The target is the epoxyqueuosine reductase QueH from the Parcubacteria group, an enzyme that completes the modified tRNA nucleoside queuosine.

Target sequence: MPAVLLHTCCAPCGGFVIKELQTMGYAVTVFYYNPNVFPEDEYKLRLREAERFCQKENVELIEGEYDYESWKEKIRGHESAPERGSRCEICITLRLQETAQVASERGFDAIASTLTISPHKSAEMVNAIGHEMADLYGLQFIDRIWRKANGFKKSCDLAEQEHFHRQDYCGCEFSIRSKPTIDKVE

The binder is a helical miniprotein of 65 residues, starting from this sequence: DEYIYLFAMRYLFRKYHDKEGVGEELKRVYRKFLRALFFIKKDPEYYRERLEEMKSIVKKYLKNN

Co-folded model of the target and the binder:
């Protein structure tokens, strides 16, 4: 049974994608690597939810390193980029690179990502980076746009059913959709 | 801006990764740089060396176009 390391941003998205990958014949391990999530309490909340879901489903979870200050250093100069812009490109590259590196080191056959389930992310960008990272490490990338066939709705339904924390942003401090800053008044 | 070179490397890798010789060179340099991003504070000389290697390769293959 081929093994896939699934980069997972949160429990609702992971829950749906795990089942899809298992139906495709993969042995699934979740990789929770989200150094972009701020504040740390939000990171811990999402992690606890993912851990509970993986335990319930008898799926292994590997936690990646959380060092928010180190992550901010890597996106320095791109804090003001729009969603789907350069900051997201850097962030997705780093998260999928770590997924591919861990998958290679631990003998997985493939990687996948839950990031294409959100309508707010560029599925094209995520999948392009996923193929690049898999190719760099000699892995297969499971190229799916999970939000097709109502994947987004199904992940929202799972969140309601399991009483998962409702998420109103990707977790990134700089992705909070909102108003102009108060400091700038014309 | 070092990220201009990262985005250029992604373009070159996507275009040439299957080209014999060129693709293997790009793969080695790109992978080493991505790993070096985790050493910016721990070993800044190693990071700078990997960054310069990436810049050199980017310039080489963009110049030849």
């Amino acid at each position: 049974m081929p093994a896939v390391l699934l980069h997972t941003c949160c429990a609702p998205c992971g829950g749906f994608v795990i089942k899809e990958l298992q139906t495709m014949g993969y042995a699934v391990t979740v990789f929770y690597y989200n150094p972009n999530v701020f504040p740390e309490d939000e990171y811990k909340l999402r992690l606890r939810e993912a851990e509970r879901f993986c335990q319930k489903e008898n799926v292994e979870l590997i936690e990646g390193e959380y060092d928010y200050e180190s992550w901010k250093e890597k996106i320095r100069g791109h804090e003001s980029a729009p969603e789907r812009g350069s900051r997201c490109e850097i962030c997705i590259t780093l998260r999928l690179q770590e997924t591919a590196q861990v998958a290679s080191e631990r003998g997985f056959d493939a990687i996948a990502s839950t990031l294409t389930i959100s309508p707010h992310k560029s599925a094209e960008m995520v999948n392009a980076i996923g193929h690049e990272m898999a190719d760099l490490y000699g892995l297969q990338f499971i190229d799916r746009i999970w939000r097709k066939a109502n994947g987004f709705k199904k992940s929202c339904d799972l969140a309601e059913q399991e009483h998962f924390h409702r998420q109103d942003y990707c977790g990134c401090e700089f992705s909070i959709r909102s108003k102009p800053t108060i400091d700038k008044v014309e | 801006d070092e990220y201009i070179y990262l985005f250029a490397m992604r373009y070159l890798f996507r275009k040439y990764h299957d080209k014999e010789g060129v693709g293997e060179e790009l793969k080695r340099v790109y992978r080493k740089f991505l790993r070096a991003l985790f050493f910016i504070k721990k070993d800044p000389e190693y990071y700078r060396e990997r960054l310069e290697e990436m810049k050199s390769i980017v310039k080489k293959y963009l110049k030849n176009n």

The site on the target is mostly helical and takes in Glu73 to His78, Ser86 to Gln101, and Ala128 to Tyr137. It mixes hydrophobic side chains, such as Ile90, Met133 and Leu136, with acidic ones, such as Glu89, Glu132 and Asp135. The binder faces it with helices 1 and 2. All structures here are computed, and every gain or loss in binding is a prediction rather than a measurement.

## Variant 1: Y3H, K41N

With Y3H and K41N, the binder comes out far ahead of the starting design in the prediction. In helix 1, Tyr3 hydrogen-bonds to the backbone of target Lys74 and rests against His78 and Ile90. The smaller His3 keeps these contacts, reaches target Ile75 and adds a hydrogen bond to His78, plausibly because its ring offers two nitrogens for bonding. In a binder loop, Asn41 gives up the contact that Lys41 makes with target Glu73. The histidine is the likelier source of the gain, though it is not tested alone. Both changes are carried forward.

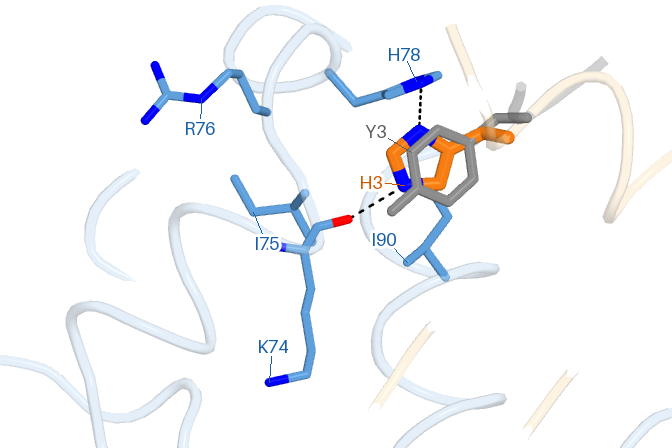
Y3H beside target Lys74, Ile75, Arg76, His78 and Ile90, with the old side chain in gray, the new one in orange and target residues in blue. The close-ups each come from a single predicted structure, whose polar contacts are dashed; the description keeps to bonds found in a majority of the models.

## Variant 2: R14L, L34F

R14L with L34F scores far below the best design so far. Binder Arg14 forms a salt bridge with target Glu132, while Leu34, in helix 2, fits against target Gln97 and Met133. The variant cannot be placed reliably on the target, so its contacts are unknown. A lost charge pair, crowding by the larger ring, or both could be responsible.

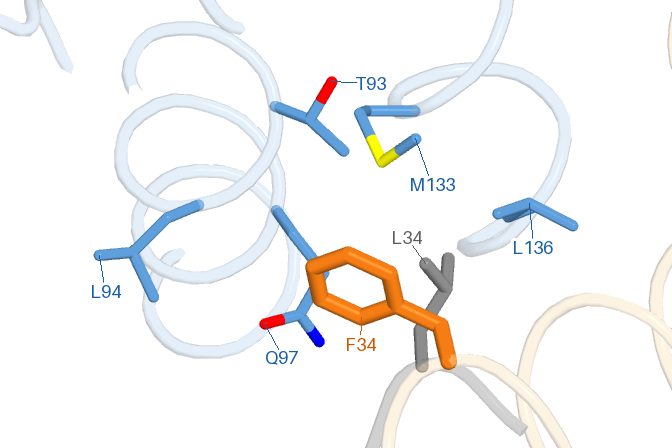
L34F laid onto the earlier design's pose, near target Thr93, Leu94, Gln97, Met133 and Leu136.

## Variant 3: R10G

R10G is predicted to be strongly deleterious. From helix 1, Arg10 forms salt bridges with target Glu89 and Glu132 and a hydrogen bond with Thr93. With glycine there, no dependable binding arrangement emerges. Removing the side chain removes the link between the two acids, and glycine may also loosen the helix.

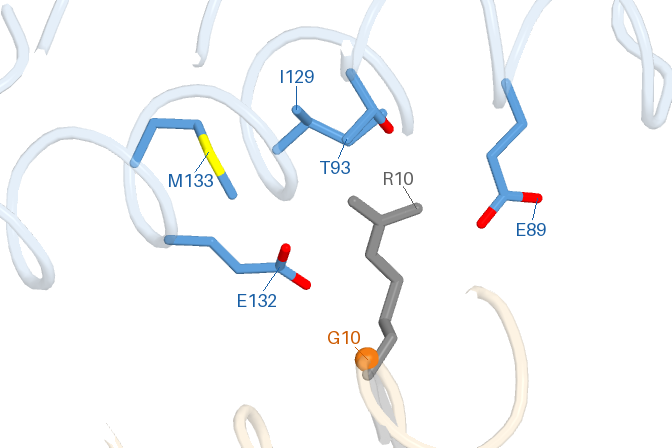
R10G facing target Glu89, Thr93, Ile129, Glu132 and Met133.

## Variant 4: R35Y, F38V

The variant carrying R35Y and F38V is predicted to bind much worse. In helix 2, Phe38 lies against target Lys74, Thr93 and Leu94, whereas Arg35 only grazes Gln101 and Tyr137. The new complex is too uncertain to interpret. Valine is probably too short to cover the surface under the phenyl ring, but the tyrosine may share the blame.

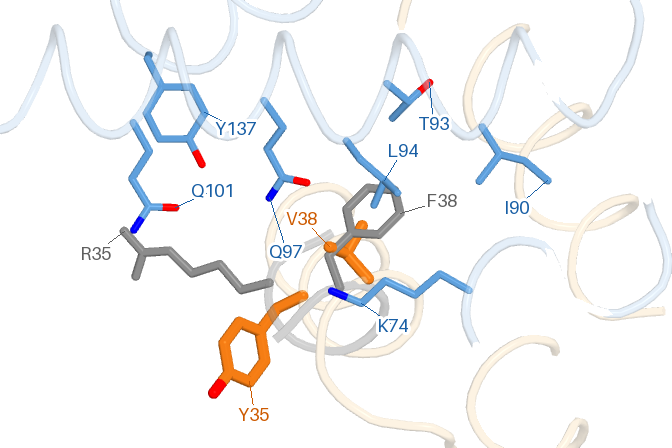
F38V and R35Y with target residues including Lys74, Thr93, Leu94, Gln101 and Tyr137.

## Variant 5: L6F, N41K, R50K

Together, L6F, N41K and R50K score above the best design so far. In helix 1, Leu6 hardly reaches target Ile90 and Thr93, while Phe6 settles against both and against Glu89. The restored Lys41 just brushes target Glu73, and position 50, in helix 3, has no lasting contact before or after. The ring seems to fill spare room at the interface, although its share of the gain is not isolated. Some hydrogen bonds disappear, including that from binder Arg10 to target Thr93. All three changes are kept.

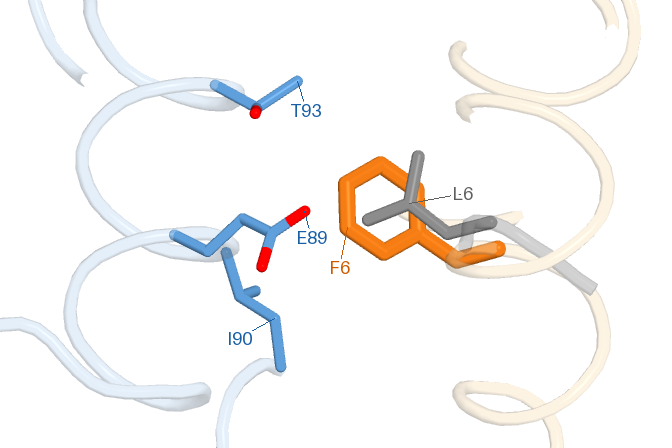
L6F next to target Glu89, Ile90 and Thr93.

## Variant 6: R35D

R35D comes out behind in the prediction. Binder Arg35 only skims target Gln101, and Asp35 actually gains hydrogen bonds to Gln97 and Tyr137. Elsewhere, however, binder Phe38 loses its hold on target Lys74, and binder His3 leaves target Ile75. These losses may outweigh the new bonds, and an acid may be unwelcome near target Glu98.

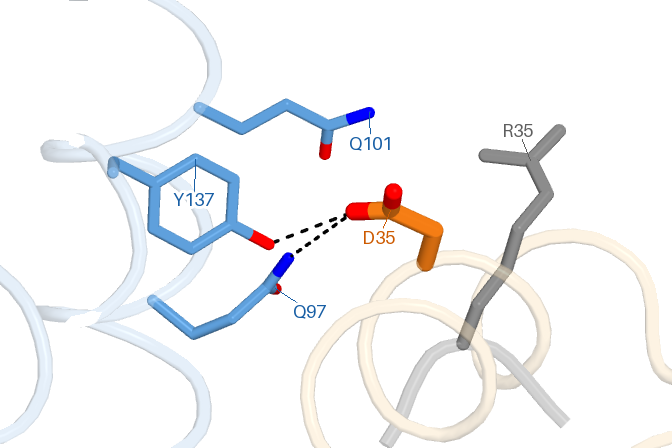
R35D with target Gln97, Gln101 and Tyr137.

## Variant 7: F7Y, Y30F

The combination of F7Y and Y30F is predicted to bind worse. In helix 1, Phe7 nestles among target His78, Ser86, Glu89 and Ile90. Tyr7 loses His78 and meets the others only lightly. Binder position 30 touches target Leu136 with either ring. This suggests that the added hydroxyl at position 7 fits poorly, though a cost from Y30F cannot be excluded.

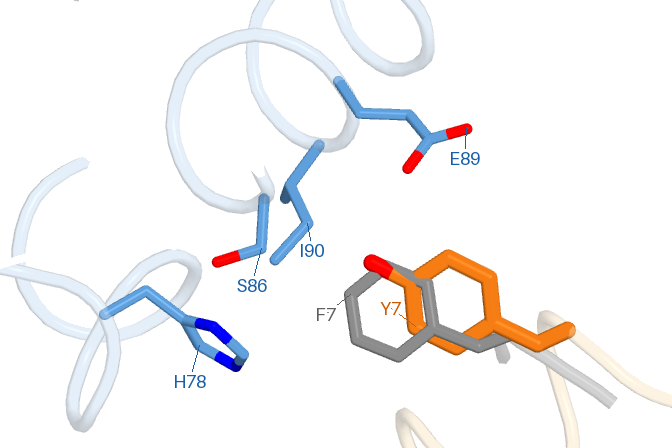
F7Y among target His78, Ser86, Glu89 and Ile90.

## Variant 8: K27F

K27F falls far behind by the score. In helix 2, Lys27 lies along target Asp135 and Leu136, forming a salt bridge with the aspartate and a hydrogen bond to its backbone. Phe27 still touches both residues but can make neither bond. The value of this position therefore appears to lie in the charged amino group.

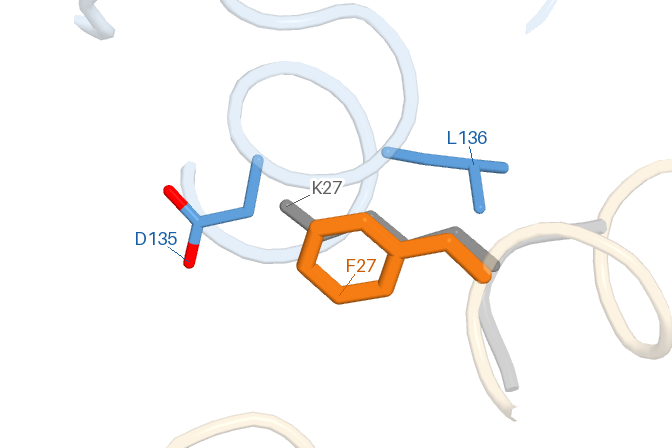
K27F beside target Asp135 and Leu136.

## Variant 9: F13Y

F13Y is predicted to be beneficial. In helix 1, Phe13 sits against target Glu132 and Leu136. Tyr13 preserves that packing and adds a hydrogen bond to target Asp135. The hydroxyl probably helps because an acceptor lies within reach of a ring that is already well seated. This variant becomes the best design so far.

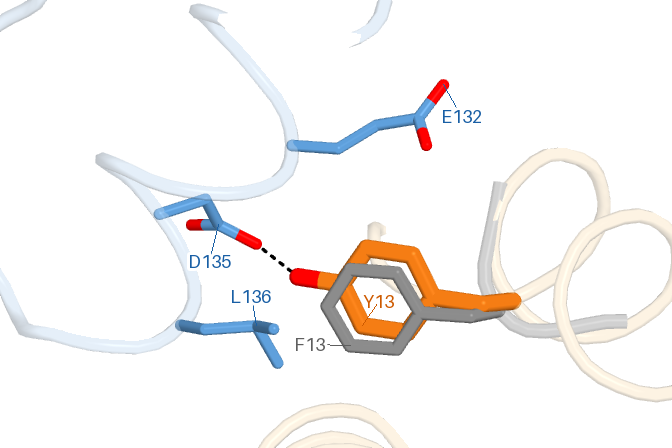
F13Y with target Glu132, Asp135 and Leu136.

## Variant 10: D1A, Y13V

D1A plus Y13V is greatly inferior by the score. Binder Val13 makes no stable contact, so the packing on target Glu132 and Leu136 goes, along with the bond to Asp135. At the binder's N terminus, Ala1 loses only a faint contact with target His78. The missing aromatic ring is the more plausible cause.

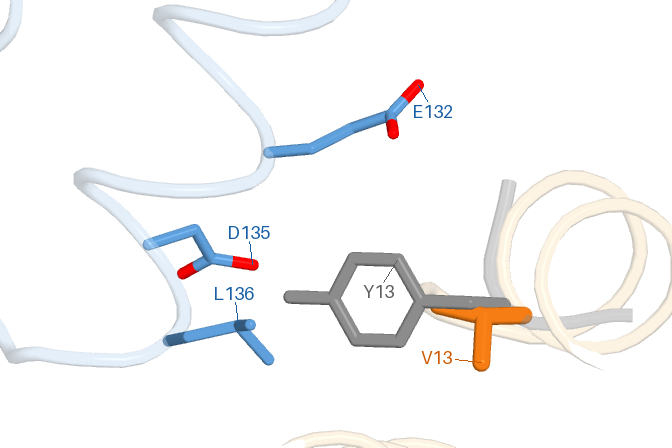
Y13V opposite target Glu132, Asp135 and Leu136.

## Variant 11: F7Y, R14D

When F7Y is paired with R14D, predicted binding is far worse. No trustworthy placement is found for this variant. Binder Asp14 puts a negative charge where arginine pairs with target Glu132, which could turn attraction into repulsion. Tyr7 may again disturb the fit against target His78 and Ile90, and the two effects cannot be separated.

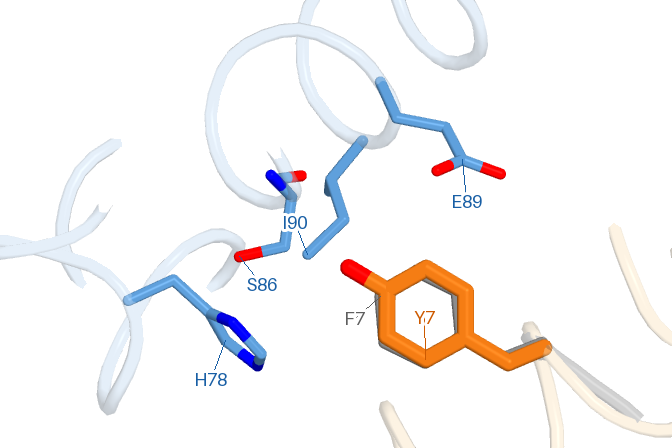
F7Y superimposed on the earlier design's pose, with target His78, Ser86, Glu89 and Ile90.

## Variant 12: M9V, Y13F

M9V and Y13F put the binder far below the best design so far in the prediction. Returning to Phe13 removes the hydrogen bond to target Asp135. Binder position 9 has no regular partner with either side chain, yet its neighbours suffer: Phe6 loses target Glu89, Phe7 loses target His78, and Arg10 loses its salt bridge to target Glu132. Valine's branched side chain is less suited to a helix and may unsettle this stretch, adding to the cost of the lost hydroxyl.

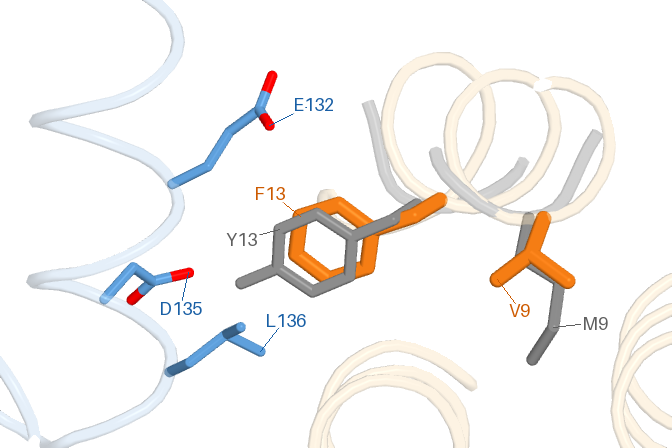
Y13F and M9V, shown with target Glu132, Asp135 and Leu136.

## Variant 13: R10M, L34I

The prediction for R10M with L34I is a large loss. Binder Met10 touches target Glu89 but cannot replace the salt bridges to Glu89 and Glu132. Binder Ile34 retains target Gln97 and loses Met133. A new salt bridge from binder Arg14 to target Glu89 does not rescue the variant. Both the missing charge and the altered branching may matter.

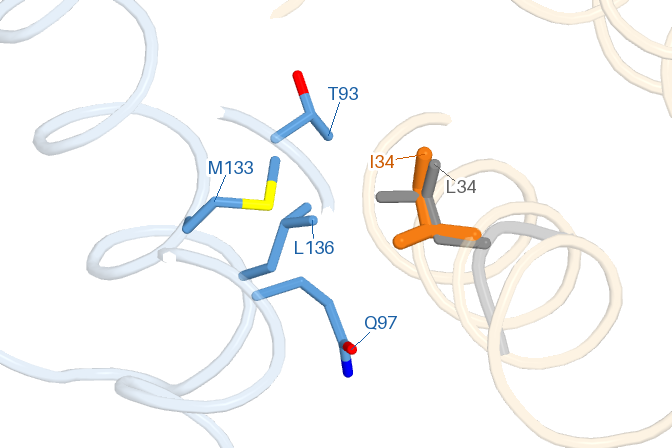
L34I near target Thr93, Gln97, Met133 and Leu136.

## Variant 14: Y13F, F38L, Y47F

The set of Y13F, F38L and Y47F scores far lower than the best design so far. Binder Phe13 again lacks the bond to target Asp135. Leu38 keeps target Lys74 and Leu94 but misses Ile90 and Thr93, which Phe38 also covers. Position 47, in helix 3, does not engage the target either way. The losses at binder positions 13 and 38 probably add up.

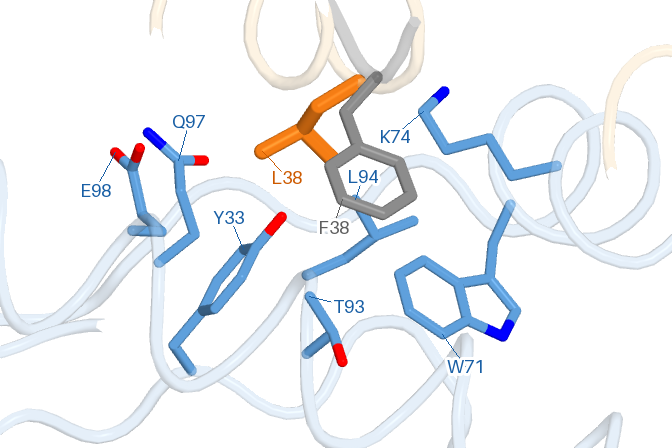
F38L amid target residues including Lys74, Thr93, Leu94, Gln97 and Glu98.

## Variant 15: D1S, L34S

D1S combined with L34S is predicted to be highly deleterious. Binder Ser34 hydrogen-bonds to target Gln97 but gives up leucine's packing against Gln97 and Met133. Ser1 loses a marginal contact with target His78, and binder Phe6 comes away from target Glu89 and Ile90. A small polar group seems a poor substitute for hydrophobic bulk at position 34, though D1S may contribute.

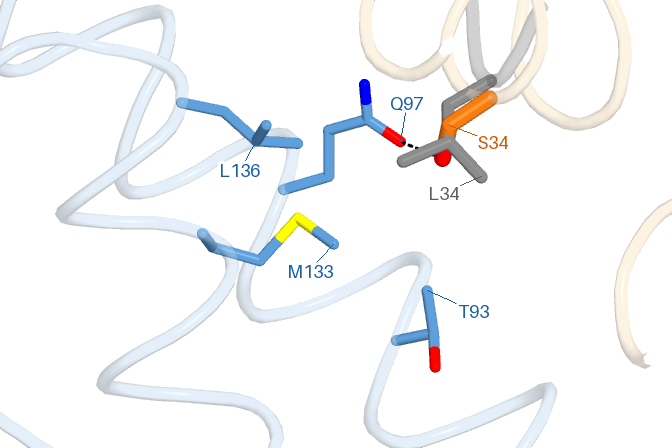
L34S facing target Thr93, Gln97, Met133 and Leu136.

## Variant 16: E20K

E20K comes out far behind in the prediction. Neither Glu20 nor Lys20, in a binder loop, holds a contact with the target. Further along the chain, binder Arg35 loses a hydrogen bond to target Gln97 and a salt bridge to Glu98, and binder Phe39 also parts from Glu98. The contacts do not explain how this charge reversal has such an effect.

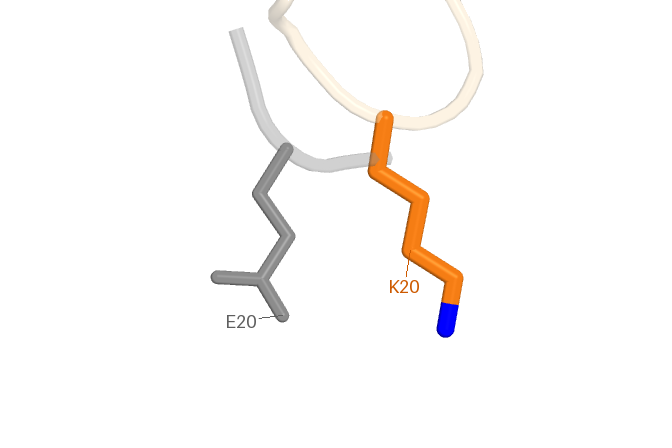
E20K, with no target residue close enough to be drawn.

## Variant 17: R10K

With R10K, the binder is predicted to bind worse. Lys10 keeps the salt bridges to target Glu89 and Glu132, and binder Arg14 gains one to Glu89. However, binder Phe6 loses target Glu89 and binder Phe7 loses target His78. Charge seems to supply much of what position 10 needs, while arginine's broad, flat tip may better preserve the neighbouring packing. Arg10 stays.

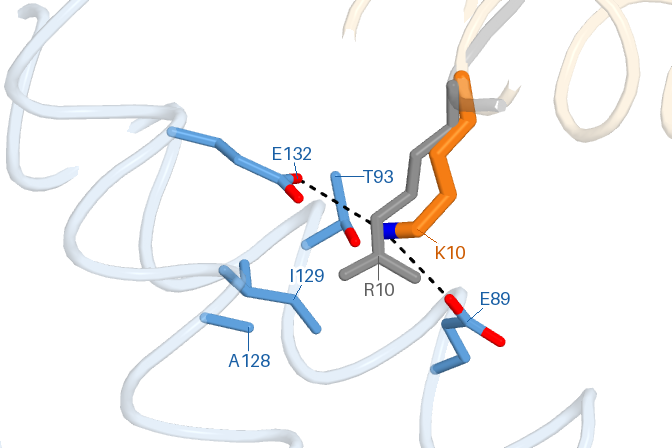
R10K with target Glu89, Thr93, Ala128, Ile129 and Glu132.

## The resulting design

The best design overall is variant 9, which is predicted to bind far better than the start. It carries Y3H, L6F, F13Y and R50K, with position 41 back at its original lysine.

Final sequence: DEHIYFFAMRYLYRKYHDKEGVGEELKRVYRKFLRALFFIKKDPEYYREKLEEMKSIVKKYLKNN

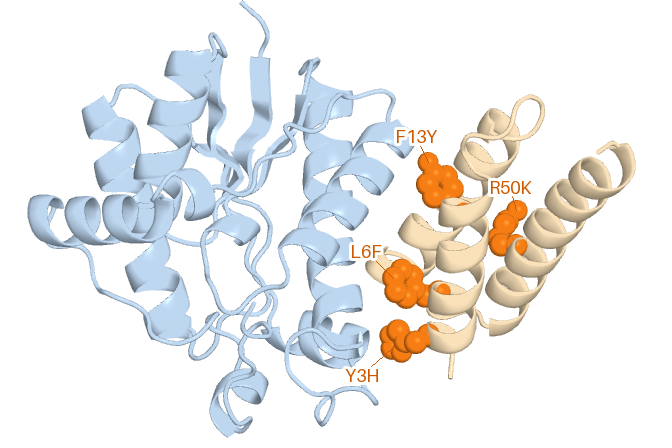
The whole final complex, with the target in pale blue, the binder in pale orange and the side chains that differ from the start as orange spheres.

## What the target wants

The predictions favor positive binder side chains opposite the target's acids: Arg10 between Glu89 and Glu132, and Lys27 at Asp135. Single changes support both, as well as Tyr13, which combines packing with a hydrogen bond to target Asp135. They also favor arginine over aspartate at binder position 35, near target Glu98. Binder Arg14, at target Glu132, fits the pattern but is tested only alongside other changes.

For packing, the favored designs have His3 by target Lys74 and His78, phenylalanines at positions 6 and 7 around target Ile90, Leu34 against target Gln97 and Met133, and Phe38 across target Lys74, Thr93 and Leu94. These preferences come from combined changes, so each is less certain.

The predictions disfavor removing or reversing the binder's positive charges at the interface, shrinking its rings at 13 and 38, adding a hydroxyl at 7, and altering the size or shape of Leu34. They also favor Glu20 over lysine, although it lies outside the interface. A new hydrogen bond appears worthwhile when the surrounding packing survives, and a poor trade when that packing is lost.